A glutamine stands out on one helix of the target, a polar side chain among leucine, isoleucine and valine neighbours, with acidic residues on either side. The target is a MIP18 family-like domain-containing protein from Candidatus Woykebacteria, possibly a single domain of it, and the binder is a nanobody. None of these binders has been made or tested, so every structure and binding effect here is a prediction.

The target sequence is: MTTAVTDTHVQRAISELQAVITERYPTATFDVTAGEDEPTAIHLRTTVDLDDPDEVLDLVIDRVLAFQVEQGIPVHVIPLRTPKRLAQLLKQTSAQQTPAALIGVDVQ

The starting nanobody is: EVQLVESGGGLVQAGESLRLSCAASGSTSGISYMGWYRQPPGKQREGVAAIASSGFKMYAESVKGRFAISKANAKNTVYLQMNSLRPEDTAVYYCKVFQGGRDYWGQGTQVTVSS

Here is the predicted structure of the unmutated complex.
Amino acid sequence: MTTAVTDTHVQRAISELQAVITERYPTATFDVTAGEDEPTAIHLRTTVDLDDPDEVLDLVIDRVLAFQVEQGIPVHVIPLRTPKRLAQLLKQTSAQQTPAALIGVDVQ
Amino acid sequence: EVQLVESGGGLVQAGESLRLSCAASGSTSGISYMGWYRQPPGKQREGVAAIASSGFKMYAESVKGRFAISKANAKNTVYLQMNSLRPEDTAVYYCKVFQGGRDYWGQGTQVTVSS
């Protein structure tokens, strides 16, 4: 009837998750990928402009678990920070380490 | 990364009960949900039950009313109480933890239900 990647049930699950997420987080963007460890698993990579992107998973966890456990649809939502917010986080981390690293490079 | 250790499997007669445990160790902060899957002989692995960090629970239709999932947050441990066991519940049961955007799986524990 359907293949795992193009399964109509998988596509509807992805569309439902995207709709629920976009309603709450209108600037969210998505990238659908297959899981490397489980090729039949589908990852809905969800990029949001939040300090804690896990809020996205909390929003949809009931649907995710129902798809996985009740319906056997192997979807995951993978919340990610925007590139801009990630860069800001890395600058904060680098600034804390860079002064120490530049001055005390040979400490240990 | 997360290491998982399942226990509590065994051989029982139909109608009896078992309680499975899965202890998570390692990088256990930020566990999003934990759950149980099973692989019956000659069949694909299937979902049994899951519990989110919030306490939200989900069950496969075939086990609703007979199985109960719970967790002990202080121990990073998830339990599966399996009541009214049937021969068709015979399977290797696997614990799964979703943490840091990755699935982590236990080694599996055998449950065998004789008629």

Numbering runs sequentially along each chain and follows no antibody scheme. The glutamine is the target's Gln68, and it hydrogen bonds to the binder's Tyr33, Tyr37 and Lys96. The binder's CDR2 lies along the same helix, while CDR3 reaches a neighbouring strand carrying the target's His76 and Ile78. Each variant is compared with the template, the best design so far, and every change is in the binder.

Problem: What does Tyr33Phe/Ala50Val, in CDR1 and CDR2, do to the starting design?

Solution: Predicted affinity falls sharply. In the template, Tyr33 rests on the target's Ile61 and Leu65 and hydrogen bonds to Gln68 and His76, while Ala50 touches Leu65. The variant cannot be placed reliably on the target. Phenylalanine lacks the hydroxyl and valine may crowd the helix, so either could be responsible.

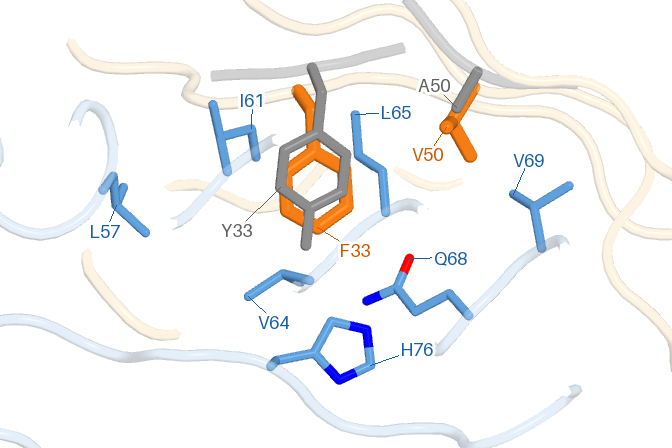
Tyr33Phe/Ala50Val near the target's Ile61, Leu65, Gln68 and His76, with old side chains in gray, new ones in orange and target residues in blue. In every panel, a dashed line is a polar contact in that particular model; the text counts only contacts that most of the models share.

Problem: How does Phe98Leu, in CDR3, compare?

Solution: It ranks far lower. Phe98 lies against the target's Leu57, His76 and Ile78, and with leucine no dependable binding arrangement emerges. Both side chains are hydrophobic, so the ring's breadth and flat shape probably matter.

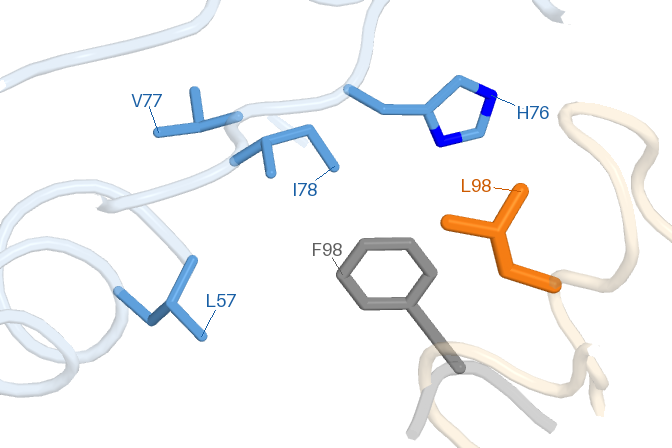
Phe98Leu beside the target's Leu57, His76 and Ile78.

Problem: What follows from Phe56Tyr/Met58Ala in CDR2?

Solution: This is a predicted gain, and the variant becomes the template. Tyr56 keeps the ring's contacts with the target's Asp62 and Leu65 and adds a hydrogen bond to Glu70. Ala58 gives up methionine's contact with Ala66 but still meets Leu65, Val69 and Glu70. Elsewhere, the binder's Ser54 gains a hydrogen bond to Asp62, and Tyr33 loses its bond to His76. This variant alone cannot say which change deserves the credit.

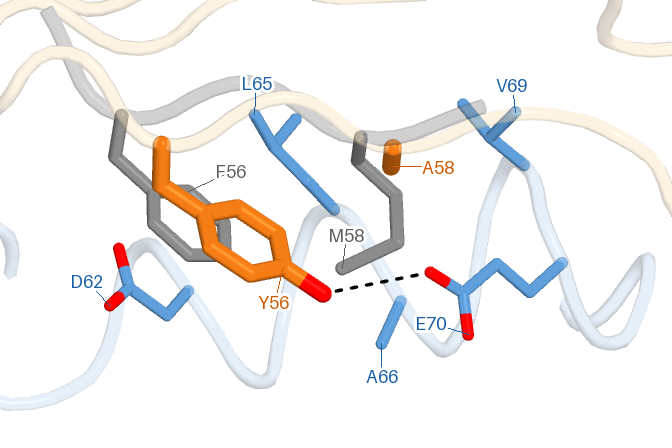
Phe56Tyr/Met58Ala along the target's Asp62, Leu65, Ala66, Val69 and Glu70.

Problem: What is the effect of Ser29Phe in CDR1?

Solution: It is predicted to be harmless, with no gain, and the template stays. Neither side chain makes lasting contact with the target, so the added ring apparently has nothing to settle against.

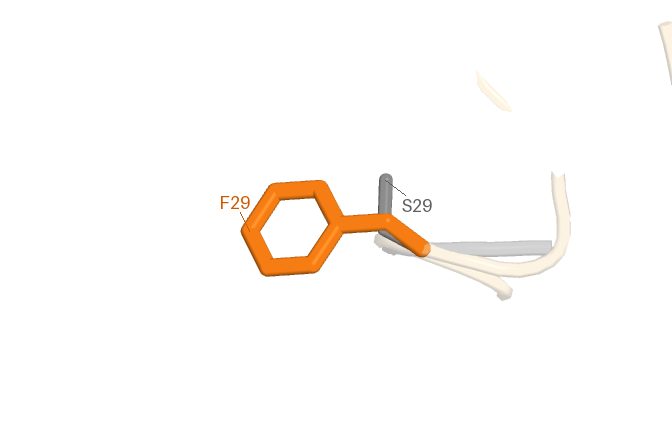
Ser29Phe, with no target residue near enough to be drawn.

Problem: Where does Ala58Leu, in CDR2, rank?

Solution: Far lower than the template. Ala58 sits against the target's Leu65, Val69 and Glu70, and the leucine variant finds no convincing position on the target. If a methyl group already reaches the helix, a bulky branched side chain probably has too little room.

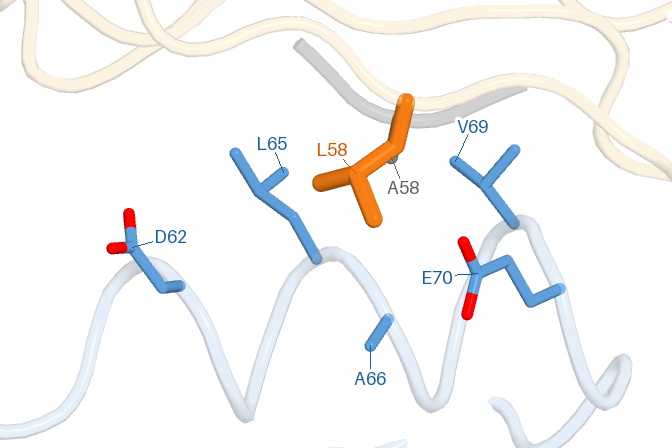
Ala58Leu facing the target's Leu65, Ala66, Val69 and Glu70.

Problem: And Ala52Phe, earlier in the same loop?

Solution: The result is a large predicted loss. Ala52 touches the target's Ile61, whereas with phenylalanine the placement of the binder becomes uncertain. The ring would suit isoleucine chemically, but it likely cannot fit where the loop runs so close to the helix.

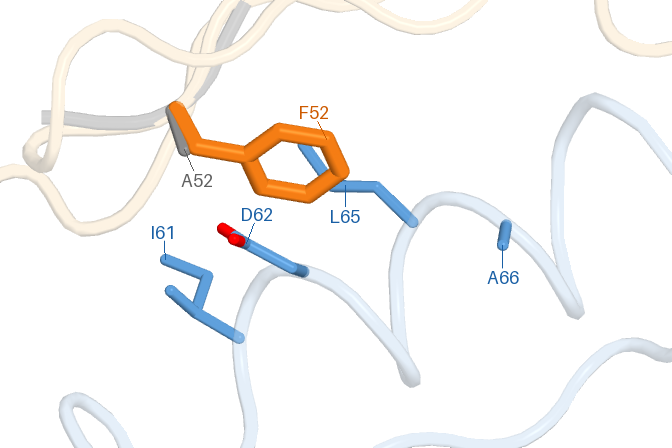
Ala52Phe, with the variant laid onto the earlier design's pose, near the target's Ile61, Asp62 and Leu65.

Problem: What happens with Gly100Arg in CDR3?

Solution: Predicted affinity rises, and this is the new template. Glycine has no regular partner on the target, but arginine forms a salt bridge with Asp54. The binder's Phe98 and Asp103 both lose contact with the target's His76. Bringing a long, positive side chain to an acidic patch seems to outweigh those losses.

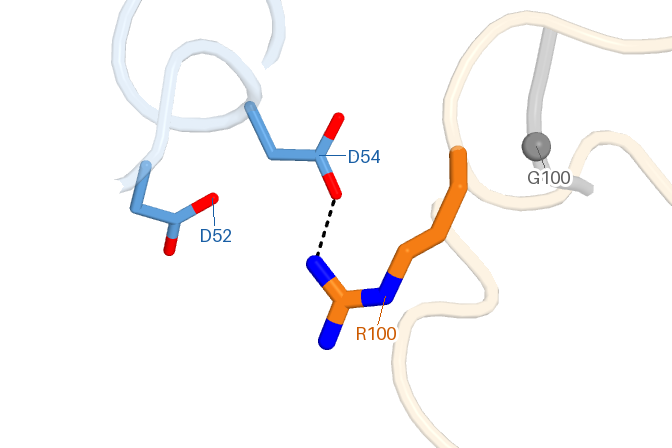
Gly100Arg near the target's Asp52 and Asp54.

Problem: How does Phe98Ser fare in this CDR3?

Solution: It is predicted to be harmful. Phe98 covers the target's Leu57 and Ile78, while serine holds no lasting contact. The binder's Ser32 shifts from Leu57 to Ile61, and Arg100 leans against Asp54, evidently without making up for the ring. The loss is milder than with leucine, but the templates differ and the contacts do not explain the difference.

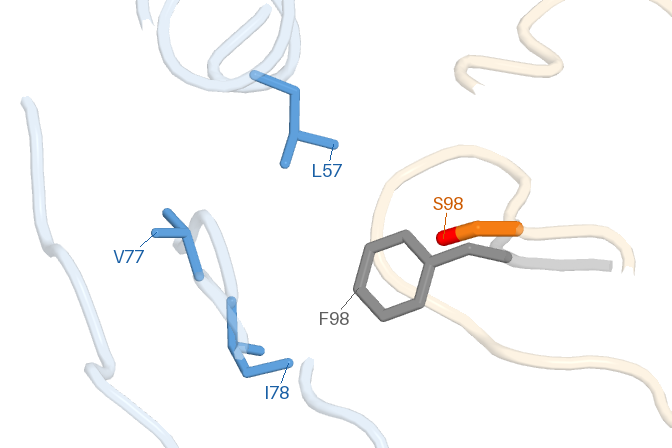
Phe98Ser beside the target's Leu57, Val77 and Ile78.

Problem: What does Asp103Ser, near the end of CDR3, do?

Solution: The variant ranks higher and takes over as the template. Asp103 puts a negative charge close to the target's Glu38, while serine only grazes His76. With so little new contact, the predicted gain most likely comes from removing repulsion.

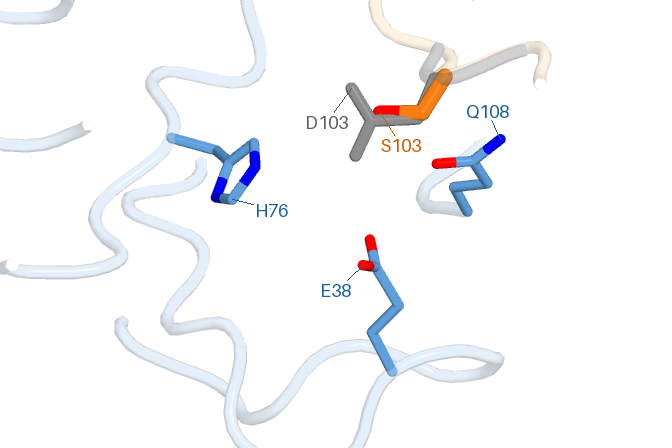
Asp103Ser near the target's Glu38, His76 and Gln108.

Problem: What about Ser103Arg at the same position?

Solution: Predicted affinity holds level, so serine stays. Where serine only brushes the target's His76, arginine forms salt bridges with Asp37 and Glu38, hydrogen bonds to His43 and lies against both histidines. The binder's Trp105 also gains a hydrogen bond to Glu38. These contacts do not explain the flat result, though the cost of stripping water from charges and ordering a flexible side chain may offset them.

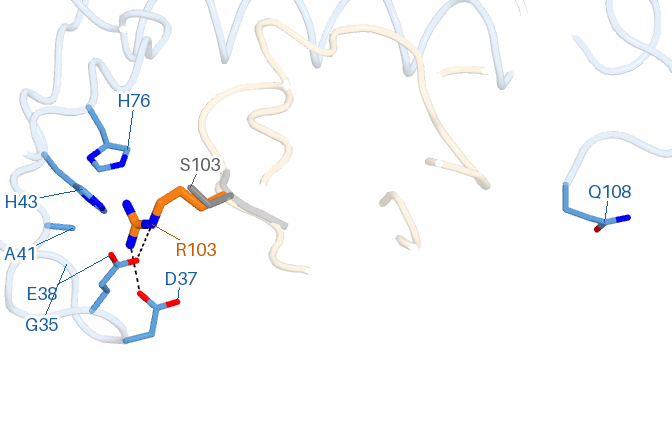
Ser103Arg among the target's Asp37, Glu38, His43 and His76.

Problem: What does Tyr56Phe, restoring the original CDR2 residue, show?

Solution: It ranks about the same, and the template keeps tyrosine. Phenylalanine loses the hydrogen bond to the target's Glu70 but still rests on Asp62 and Leu65. The hydroxyl therefore seems to add little, perhaps because water serves the glutamate just as well.

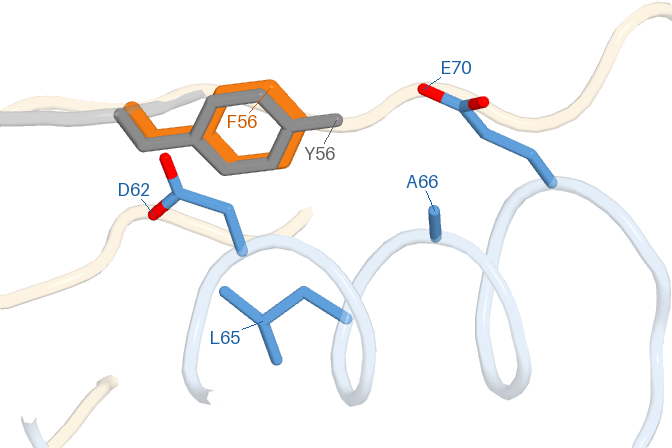
Tyr56Phe beside the target's Asp62, Leu65 and Glu70.

Problem: And Ala58Met, restoring the other original CDR2 residue?

Solution: Here predicted affinity falls. Methionine keeps alanine's contacts with the target's Leu65, Val69 and Glu70 and adds Ala66. The binder's Lys64 gains a salt bridge to Glu70 and Trp105 a hydrogen bond to Glu38, but Tyr56 loses Leu65 and Glu70, and Arg100 loses its bridge to Asp54. The longer side chain probably disturbs how the binder sits, though it may bend aside more easily than leucine. Together, the two reversals point to Ala58 as the source of the earlier paired gain.

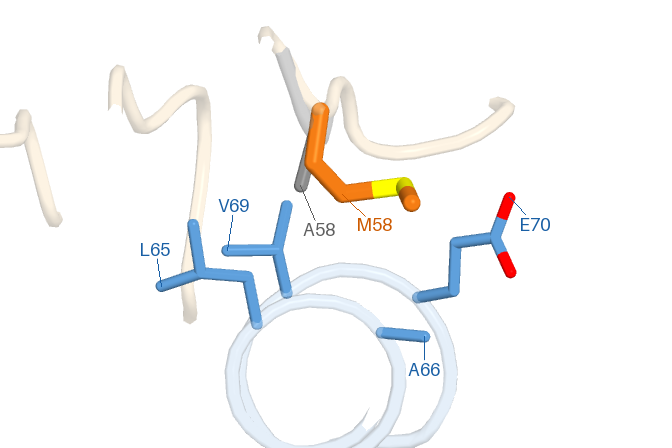
Ala58Met facing the target's Leu65, Ala66, Val69 and Glu70.

Problem: How does Gly101Asn/Ser103Thr in CDR3 compare?

Solution: The pair is predicted to be neutral and is not kept. Gly101 only skims the target's Ile78 and Pro79, whereas asparagine rests on Ile78 and hydrogen bonds to the Pro79 backbone. Threonine, like serine, just grazes His76. The binder's Tyr33 gains packing against Gln68, but Arg100 loses its bridge to Asp54, so gains and losses may cancel.

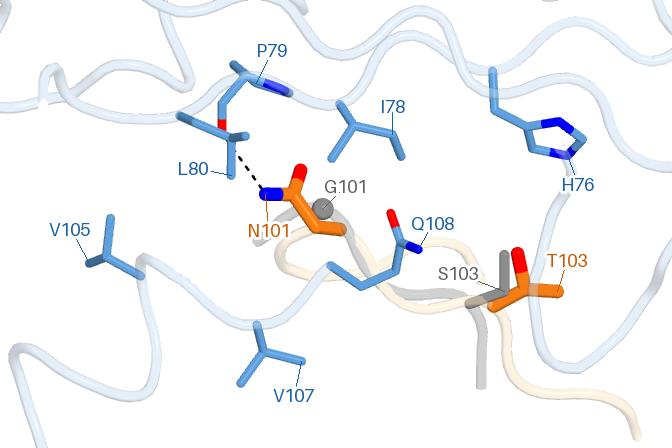
Gly101Asn/Ser103Thr near the target's His76, Ile78, Pro79 and Gln108.

Problem: What comes of Tyr33Met in CDR1?

Solution: A large predicted loss follows. Methionine still lies against the target's Ile61 and Leu65 but does not replace tyrosine's hydrogen bond to Gln68. Hydrophobic contact alone appears insufficient, although this change removes the rigid ring as well as the hydroxyl.

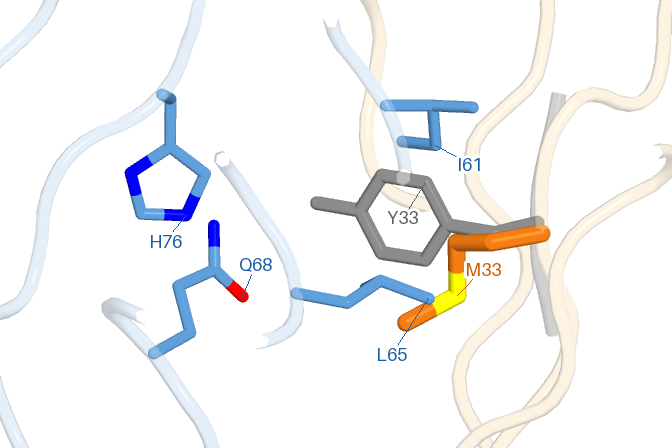
Tyr33Met beside the target's Ile61, Leu65, Gln68 and His76.

Problem: What is the effect of Gly30His, also in CDR1?

Solution: The ranking is essentially unchanged, as is the template. Glycine is at the fringe of the target's Asp54, and histidine only brushes Asp52 and Asp54. The binder's Arg100 also comes near the like charge of the target's Arg81. Such glancing contacts seem to count for little.

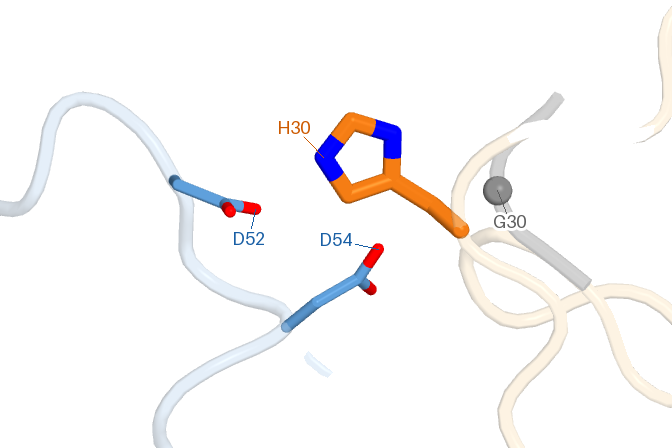
Gly30His near the target's Asp52 and Asp54.

Problem: What happens with Tyr33Val/Arg100Leu, spanning CDR1 and CDR3?

Solution: The pair is predicted to be very harmful. Valine keeps contact with the target's Ile61 and Leu65 but loses the hydrogen bond to Gln68. Arg100 bridges both Asp52 and Asp54 in this template, while leucine hardly reaches Asp54. The binder's Ser32 also leaves Leu57. Both changes remove polar interactions, and their shares of the loss cannot be separated.

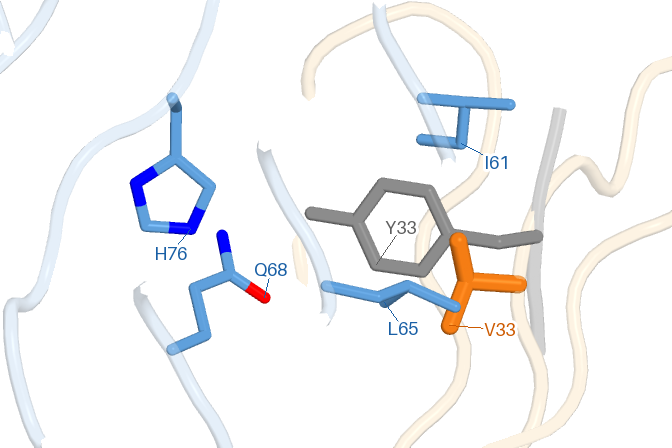
Tyr33Val, from the Tyr33Val/Arg100Leu variant, beside the target's Ile61, Leu65 and Gln68.

Problem: How does Ser103Ala in CDR3 fare?

Solution: It is predicted to be harmless but no better, so serine remains. The faint contact with the target's His76 disappears. Serine, arginine and alanine all rank alike, which supports the inference that what matters here is the absence of a negative charge beside Glu38.

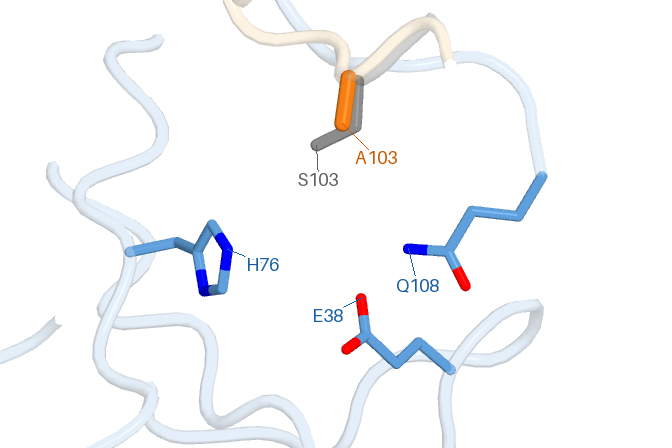
Ser103Ala near the target's Glu38, His76 and Gln108.

Problem: Where does Arg100Ile, in CDR3, rank?

Solution: It ranks lower. The salt bridges to the target's Asp52 and Asp54 vanish, and isoleucine makes only slight contact with the target's Ala101. A hydrophobic side chain has little to offer a pair of carboxylates.

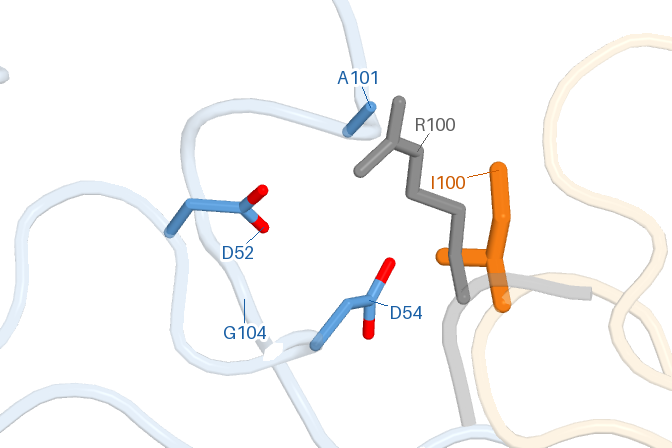
Arg100Ile near the target's Asp52, Asp54 and Ala101.

Problem: And Arg100Asp at that position?

Solution: Predicted affinity falls steeply. In place of salt bridges to the target's Asp52 and Asp54, aspartate sets a negative charge beside Asp54. Trading attraction for repulsion plausibly explains why this costs more than isoleucine does.

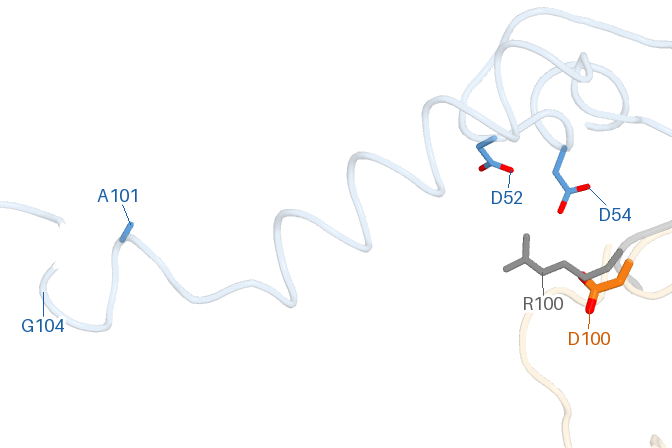
Arg100Asp near the target's Asp52 and Asp54.

The best design overall carries Phe56Tyr/Met58Ala/Gly100Arg/Asp103Ser. It ranks far higher than the start, and its interface is predicted with confidence.

Its sequence is: EVQLVESGGGLVQAGESLRLSCAASGSTSGISYMGWYRQPPGKQREGVAAIASSGYKAYAESVKGRFAISKANAKNTVYLQMNSLRPEDTAVYYCKVFQRGRSYWGQGTQVTVSS

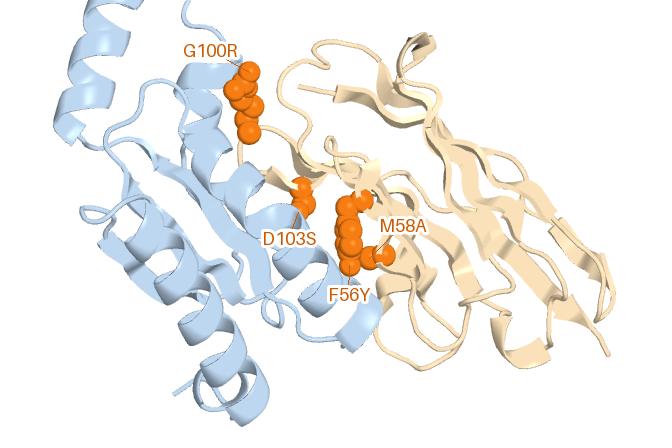
The whole final complex, with the target in pale blue, the binder in pale orange and side chains that differ from the start as orange spheres.

What does this target want from a binder? At the centre, the predictions favor tyrosine at binder position 33, covering the target's Ile61 and Leu65 while hydrogen bonding to Gln68, and phenylalanine at 98, against Leu57 and Ile78. The binder's Tyr37 and Lys96 also bond to Gln68, though neither is varied here. Along the helix, the predictions favor a close fit, with alanine at 52 and 58 and either aromatic residue tried at 56. Alanine at 50 is the cautious choice, since valine appears only in a pair.

At the acidic edges, they favor arginine at binder position 100, facing the target's Asp52 and Asp54, and a non-acidic residue at 103, beside Glu38. The changes tried at 29, 30 and 101 bring no predicted gain. The things to avoid are losing the rings at 33 and 98, adding bulk at 52 or 58, and placing negative charge at 100 or 103.